A tyrosine surrounded by isoleucines marks this site on the rRNA maturation RNase YbeY from Candidatus Shikimatogenerans. Together they form a greasy patch near the target's C terminus, with charged side chains at either end. The binder is a helical minibinder of 89 residues. Every structure and outcome here is computed rather than measured, and judged at the predicted interface.

Target sequence: MNNKNKKLFFHYTKGIKNFKTYIRNKKIYYEKIIKYILKKENYKKYRMNYIFCDKVHMIILNNNIFKKKISTDVISINYCNYYNKILIGDVYICLQSTYENSLYYQVDFSYEILRNIIHGTLHILGYSDNNEYYRNIMLKKQNKYIIKYIYKYIINIEK

Starting binder sequence: MTPEERFELIQRGAYLAVKMFFQFKKLLRAIRAAKGGGTPAQRKARARARRKLLKLVRQAQKIFDMQDDDDLNEIVQEMLEQLEEAEAQ

That tyrosine is the target's Tyr151, and its companions are Ile147, Ile150, Ile154 and Ile155. The binder's first helix crosses this patch on its way from target Arg135 to Glu158, also touching a stretch around target Val107. Its third helix covers the patch from the side. Mutations are always in the binder, and each mutant is compared with the reference, meaning the best design so far.

## Mutant 1: Phe21Tyr + Asp69Phe

As I read the prediction, Phe21Tyr + Asp69Phe is a loss for binding. In the reference, the binder's Phe21 reaches from helix 1 to target Ile147, Tyr151 and Ile154, while its loop residue Asp69 rests against target Lys140. The mutant has no reliably modelled position on the target. A hydroxyl in a greasy patch could be costly, as could losing an acid beside a lysine, but the two effects cannot be separated.

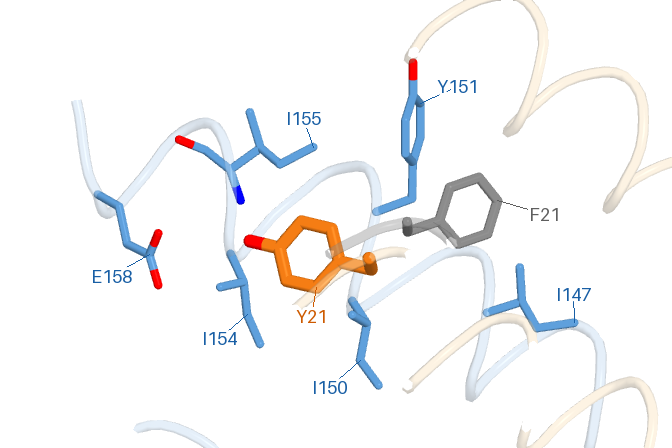
Phe21Tyr is shown with the old side chain in gray, the new one in orange, and target residues including Ile147, Tyr151 and Ile154 in blue. The close-ups each come from a single predicted structure, whose polar contacts are dashed; the description keeps to bonds found in a majority of the models.

## Mutant 2: Glu8Ser + Gln67Glu

The predicted outcome of Glu8Ser + Gln67Glu for engagement of the target is essentially no change. Glu8, on binder helix 1, hydrogen bonds to target Tyr104 and leans on Tyr105, while Gln67, on helix 2, only grazes target Lys140. Neither replacement keeps a steady contact. The binder shifts, its Lys25 and Leu28 losing their contacts as its Glu78 gains a hydrogen bond to target Tyr151. These changes may offset one another, and the reference stays.

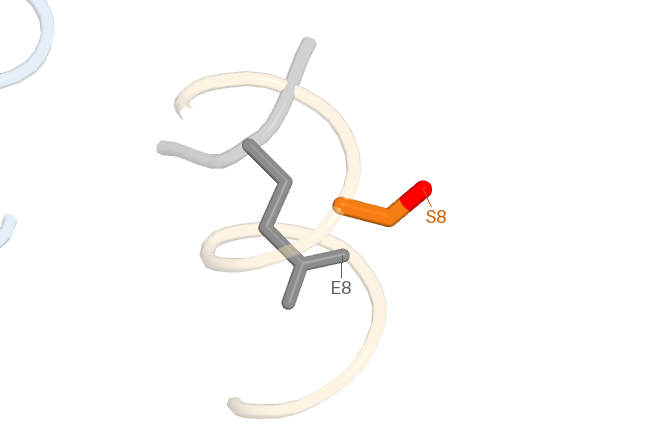
Glu8Ser is shown with the old binder laid onto the new pose and no target residue near enough to draw.

## Mutant 3: Phe21Arg

Assuming the binder acquires Phe21Arg, the complex is expected to be less stable. The phenyl ring that sits among target Ile147, Tyr151 and Ile154 gives way to a charged group, and the binder's placement becomes uncertain. This time position 21 alone is responsible. Burying a charge means stripping away its water, and this patch probably offers little in return.

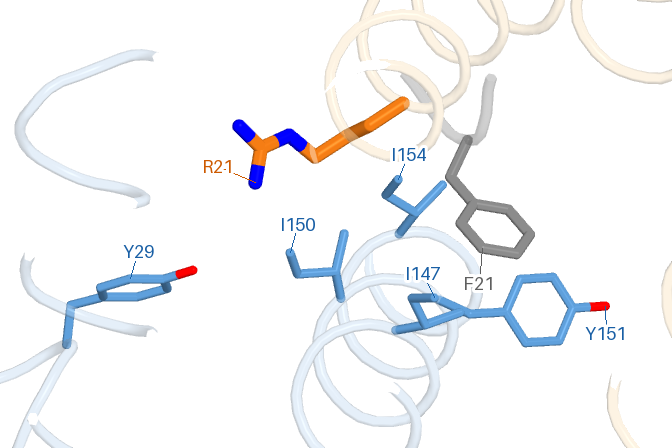
Phe21Arg is laid onto the earlier design's pose, near target Ile147, Ile150, Tyr151 and Ile154.

## Mutant 4: Phe21Tyr + Asp69Tyr

If Phe21Tyr + Asp69Tyr is introduced, binding is predicted to weaken. The residues facing the isoleucine patch and target Lys140 change together again, and no dependable new contacts emerge. Both Tyr21 mutants fit the idea that the patch disfavors polar groups, but both also replace the binder's Asp69 with a bulky ring, so the cause remains open.

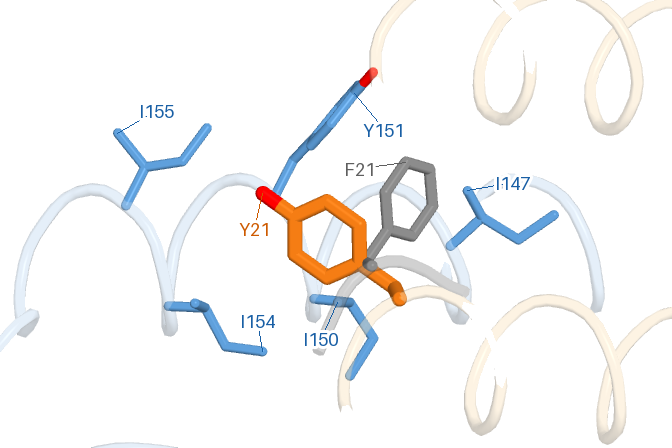
Phe21Tyr is shown beside target Ile147, Ile150, Tyr151, Ile154 and Ile155.

## Mutant 5: Tyr15Trp

If Tyr15Trp is tested, it is expected to come out level with the reference. Tyr15, midway along binder helix 1, touches target Val107. The larger indole keeps that contact and extends to target Asp108 and Tyr111. Touching more surface brings no evident benefit here, and the mutation is not kept.

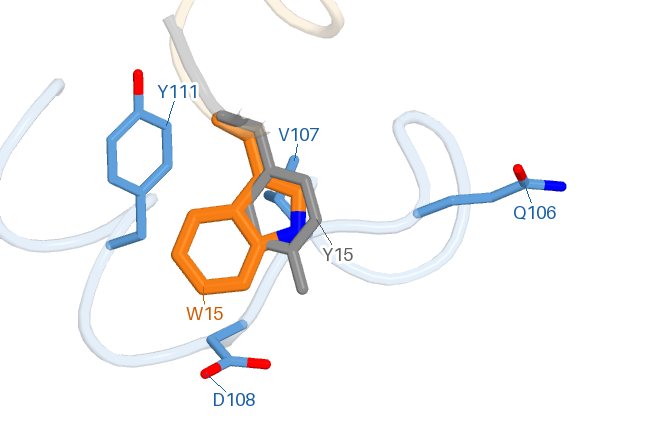
Tyr15Trp is shown with target Gln106, Val107, Asp108 and Tyr111.

## Mutant 6: Tyr15Leu + Arg29Ala

The way I see it, Tyr15Leu + Arg29Ala is a predicted loss for binding. It removes both the ring beside target Val107 and the salt bridge from binder Arg29, late in helix 1, to target Glu158. The resulting model is too uncertain to show what replaces them, and either removal could account for the loss.

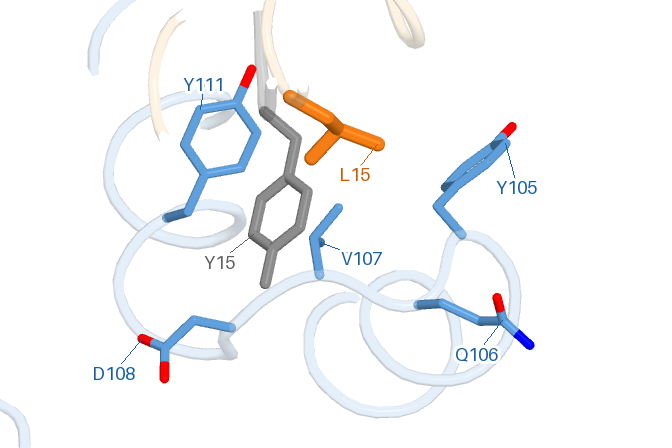
Tyr15Leu is shown with target residues including Tyr105, Val107 and Tyr111.

## Mutant 7: Tyr15Arg + Ala60Leu

For engagement of the target, the computed outcome of Tyr15Arg + Ala60Leu is a loss. Arginine brings a charge to the position facing target Val107. Ala60, on binder helix 2, has no lasting target contact, though a leucine there might crowd the binder's own fold. No trustworthy arrangement emerges. Taken together, the position 15 variants suggest a preference for an aromatic ring, although both nonaromatic ones carry a second mutation.

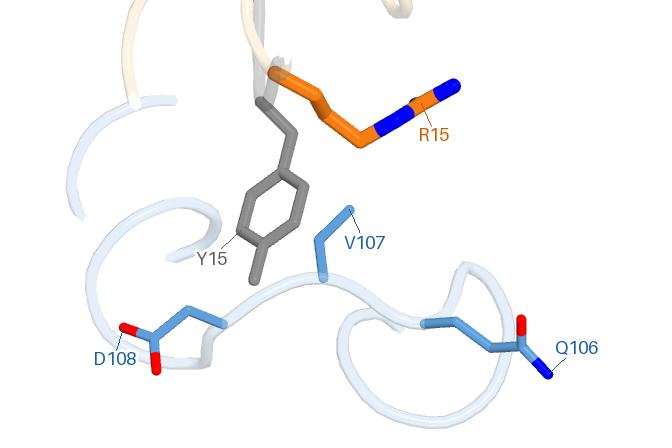
Tyr15Arg is shown beside target Gln106, Val107 and Asp108.

## Mutant 8: Asp71Glu

Should the binder acquire Asp71Glu, the complex is predicted to be about as stable as before. Asp71, on binder helix 3, forms a salt bridge with target Lys144, and the longer glutamate reaches Lys148 too. Elsewhere, binder Gln82 meets target Ile155, while binder Val18 leaves target Ile150. Surface salt bridges compete with water, which may explain why an extra one achieves so little. The starting design remains the reference.

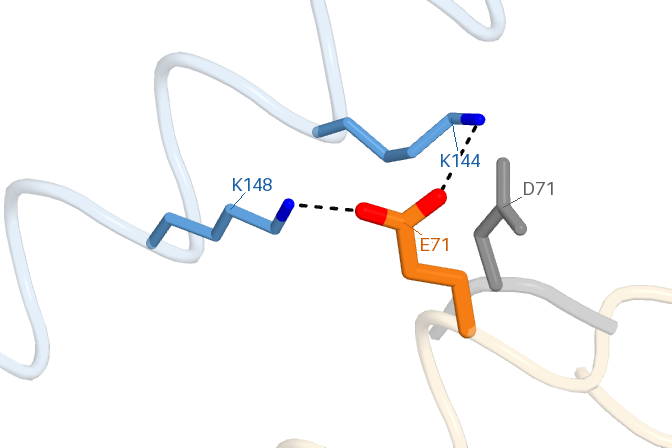
Asp71Glu is shown with target Lys144 and Lys148.

## Mutant 9: Phe22Gln

If Phe22Gln is introduced into the binder, binding is predicted to improve. Phe22, on helix 1, lies against target Ile150. Glutamine instead settles against target Val107, Asp108 and Tyr111 and hydrogen bonds to the Asp108 backbone. Along the same helix, binder Lys19 gains a hydrogen bond to the backbone of target Tyr105, binder Val18 meets target Val107, and binder Ile10 meets target Lys140. The amide seems to fasten the helix to the target's loop in a way a phenyl ring cannot. This mutant becomes the reference.

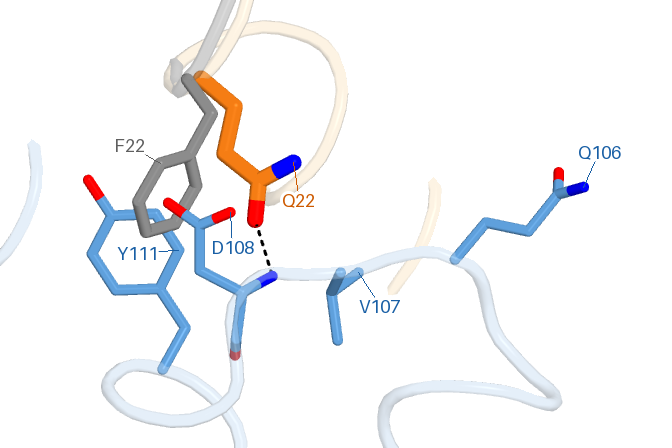
Phe22Gln is shown near target Gln106, Val107, Asp108 and Tyr111, with the old binder laid onto the new pose.

## Mutant 10: Ala14Gly

Put to the test, Ala14Gly is expected to come out far ahead of the reference. Ala14, on binder helix 1, presses against target Asn143, whereas glycine only brushes Asn143 and Arg115. The binder's Met79 also loses touch with target Tyr151, and its Gln82 with target Lys159. These contacts do not explain so large a gain. Glycine usually destabilizes a helix, so perhaps removing the methyl relieves crowding that matters more. The mutation is carried forward alongside Phe22Gln.

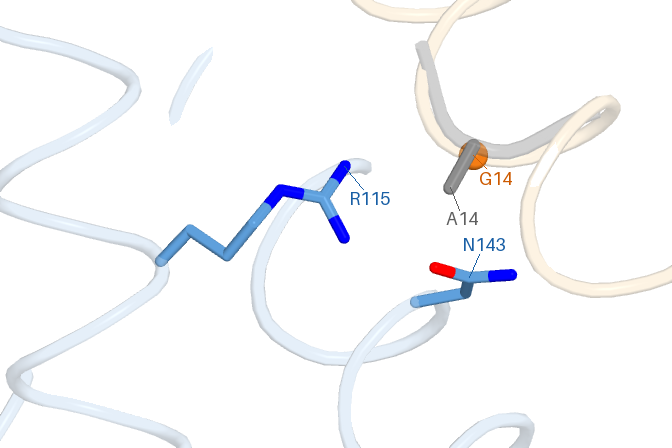
Ala14Gly is shown with target Arg115 and Asn143.

## Mutant 11: Phe7Leu

To my eye, Phe7Leu is a non-event for predicted binding. Phe7, early in binder helix 1, lies on target Arg135 and Leu139. Leucine keeps Arg135 and trades Leu139 for Glu132 and Asn136. Binder Gln11 gains a hydrogen bond to target Tyr105, and binder Arg32 reaches target Lys159. The ring appears dispensable, but the reference retains it.

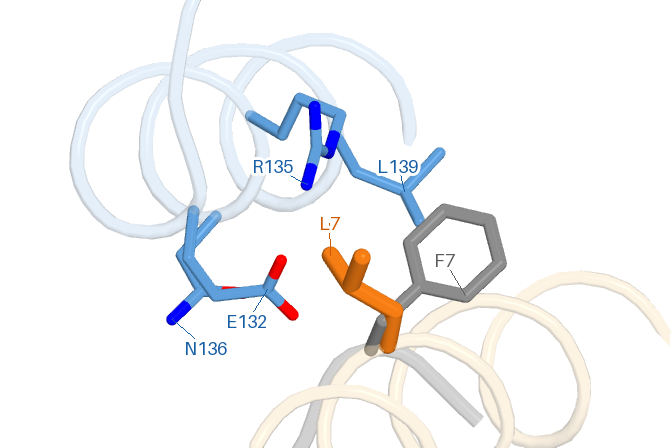
Phe7Leu is shown among target Glu132, Arg135, Asn136 and Leu139.

## Mutant 12: Phe21Leu + Lys25Arg

The modelled outcome of Phe21Leu + Lys25Arg for engagement of the target is an improvement. Binder Phe21 by now contacts target Ile147, Ile150 and Tyr151, and leucine keeps all of them while staying fully nonpolar, unlike tyrosine or arginine. One turn along, Arg25 preserves the lysine's contacts with target Ile154 and Glu158 and adds a salt bridge to the latter. Binder Gln22 gains a hydrogen bond to the backbone of target Gln106, though it fits less snugly against Asp108. Either mutation could supply the benefit, and both enter the reference.

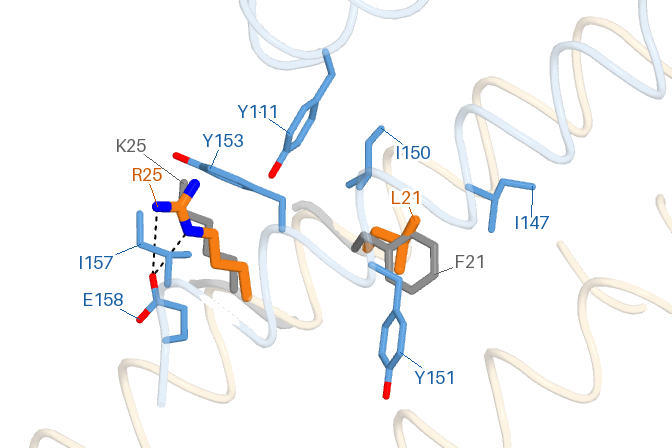
Phe21Leu + Lys25Arg is shown with target residues including Ile147, Ile150, Tyr151 and Glu158.

## Mutant 13: Lys19Glu

Assuming the binder takes on Lys19Glu, the modelled complex is less stable. Lys19, on helix 1, hydrogen bonds to the backbone of target Tyr105 and lies along Gln106. Glutamate cannot donate such a bond and finds no steady partner. Binder Val18 and Gln22 both lose target Val107, and Gln22 loses its bond to Gln106, although binder Ile75 gains target Lys148. The lysine probably helps hold its neighbors against the loop, and it stays.

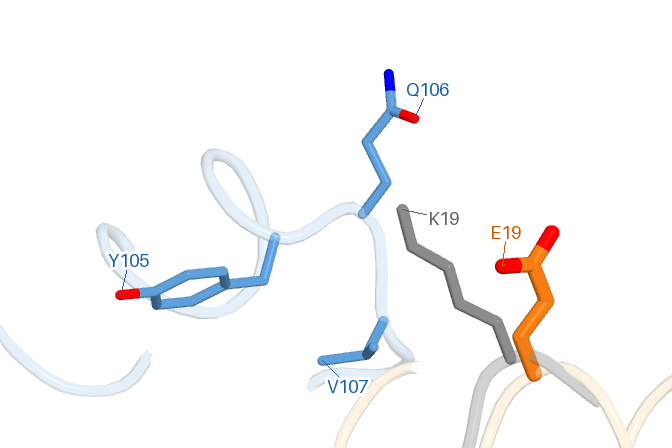
Lys19Glu is shown beside target Tyr105, Gln106 and Val107.

## Mutant 14: Arg6Gln

With Arg6Gln introduced, predicted binding stays about the same. Arg6, near the start of binder helix 1, sits close to the like charge of target Lys140. Glutamine removes that pairing and hydrogen bonds to target Asn136, which also gains a backbone hydrogen bond with binder Pro3. The chemistry looks tidier, but water may already soften the repulsion at this edge. The reference is unchanged.

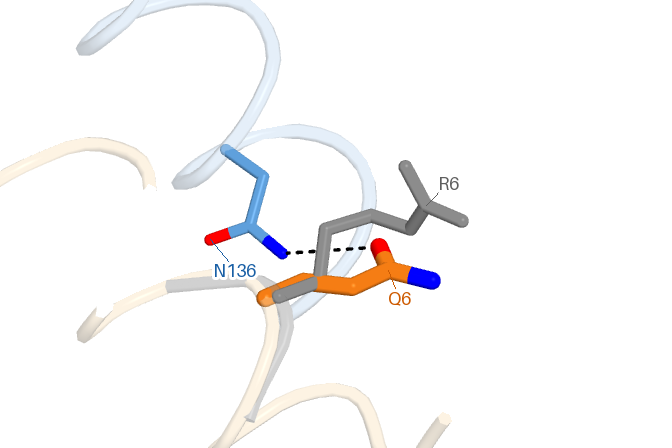
Arg6Gln is shown with target Asn136.

## Mutant 15: Ile75Ser

If Ile75Ser is tested, it is predicted to fall behind the reference. Ile75, on binder helix 3, covers target Ile147 and Tyr151. The small, polar serine scarcely reaches Ile147, and the binder's Phe64 loses its contact with that residue too. The likely cost is a less completely buried hydrophobic patch, and the isoleucine is retained.

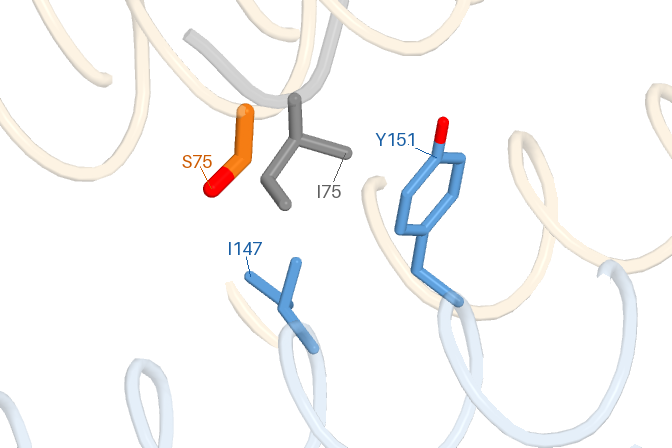
Ile75Ser is shown with target Ile147 and Tyr151.

## Mutant 16: Gln22Asn

I read Gln22Asn as a loss for computed binding. Binder Gln22 hydrogen bonds to the backbone of target Gln106 and Asp108 while resting on Val107 and Tyr111. Asparagine, one methylene shorter, merely skims Asp108. Binder Val18 loses target Val107 and Ile150, and binder Phe64 loses target Ile147. New contacts from the binder's Gln11, Ile75 and Gln82 do not make up the difference. The position appears to need both an amide and enough reach, and glutamine stays.

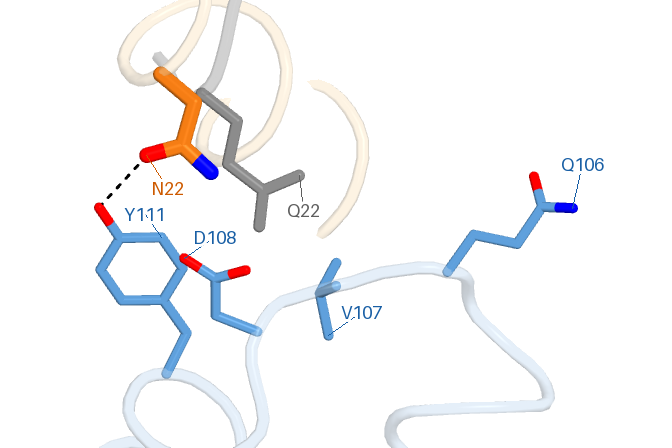
Gln22Asn is shown near target Gln106, Val107, Asp108 and Tyr111.

## Mutant 17: Phe7Leu

On the current reference, the predicted outcome of Phe7Leu for engagement is again no real change. This time leucine keeps the phenylalanine's contacts with target Arg135 and Leu139, and binder Gln11 once more gains a hydrogen bond to target Tyr105. Either hydrophobic side chain seems adequate, and the mutation is not adopted.

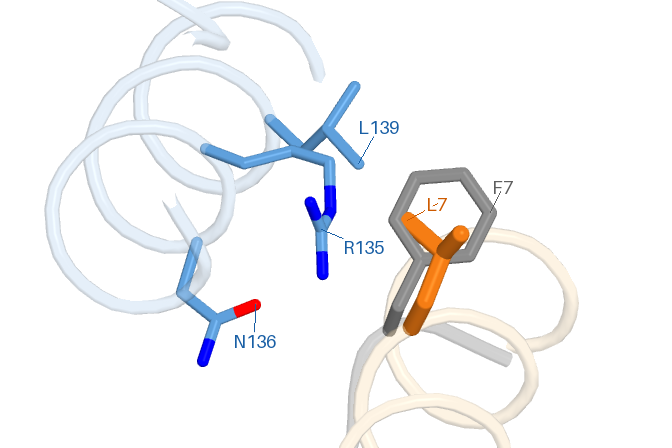
Phe7Leu is shown with target Arg135, Asn136 and Leu139.

## The resulting design

The best design overall is mutant 12, which carries Ala14Gly + Phe21Leu + Phe22Gln + Lys25Arg. It is predicted to bind far better than the starting design, and its interface is modelled with confidence.

Final binder sequence: MTPEERFELIQRGGYLAVKMLQQFRKLLRAIRAAKGGGTPAQRKARARARRKLLKLVRQAQKIFDMQDDDDLNEIVQEMLEQLEEAEAQ

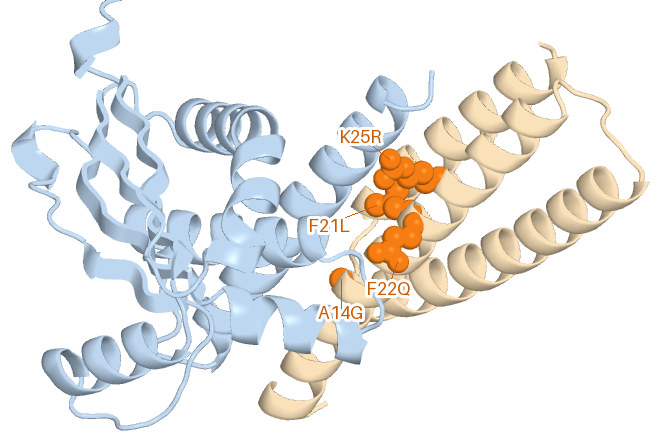
The whole final complex is shown with the target in pale blue, the binder in pale orange, and side chains that differ from the start as orange spheres.

## What this target wants

The predictions favor nonpolar cover for the patch around target Ile147, Ile150 and Tyr151. The binder supplies it with leucine or phenylalanine at 21 and isoleucine at 75, supported by Val18, Phe24, Phe64 and Leu72. Opposite target Asn143, they strongly favor glycine over alanine at binder position 14, though the reason is uncertain.

Along the target's backbone from Tyr105 to Asp108, they favor long hydrogen bond donors, namely the binder's Lys19 and Gln22. An aromatic ring looks safest at binder position 15, where tyrosine ends up hydrogen bonded to target Glu112 and Arg115. At the rim, binder Arg25 and Arg29 pair with target Glu158, and an acid at binder position 71 pairs with target Lys144, although no mutant isolates the value of these bridges. Binder positions 6, 7 and 8 tolerate the changes tried.

The predictions argue most clearly against arginine at binder position 21, glutamate at 19, a shortened amide at 22 and a small polar side chain at 75. With less certainty, since these come in pairs, they also discourage tyrosine at 21, aromatic rings at 69, and giving up the ring at 15 or the arginine at 29.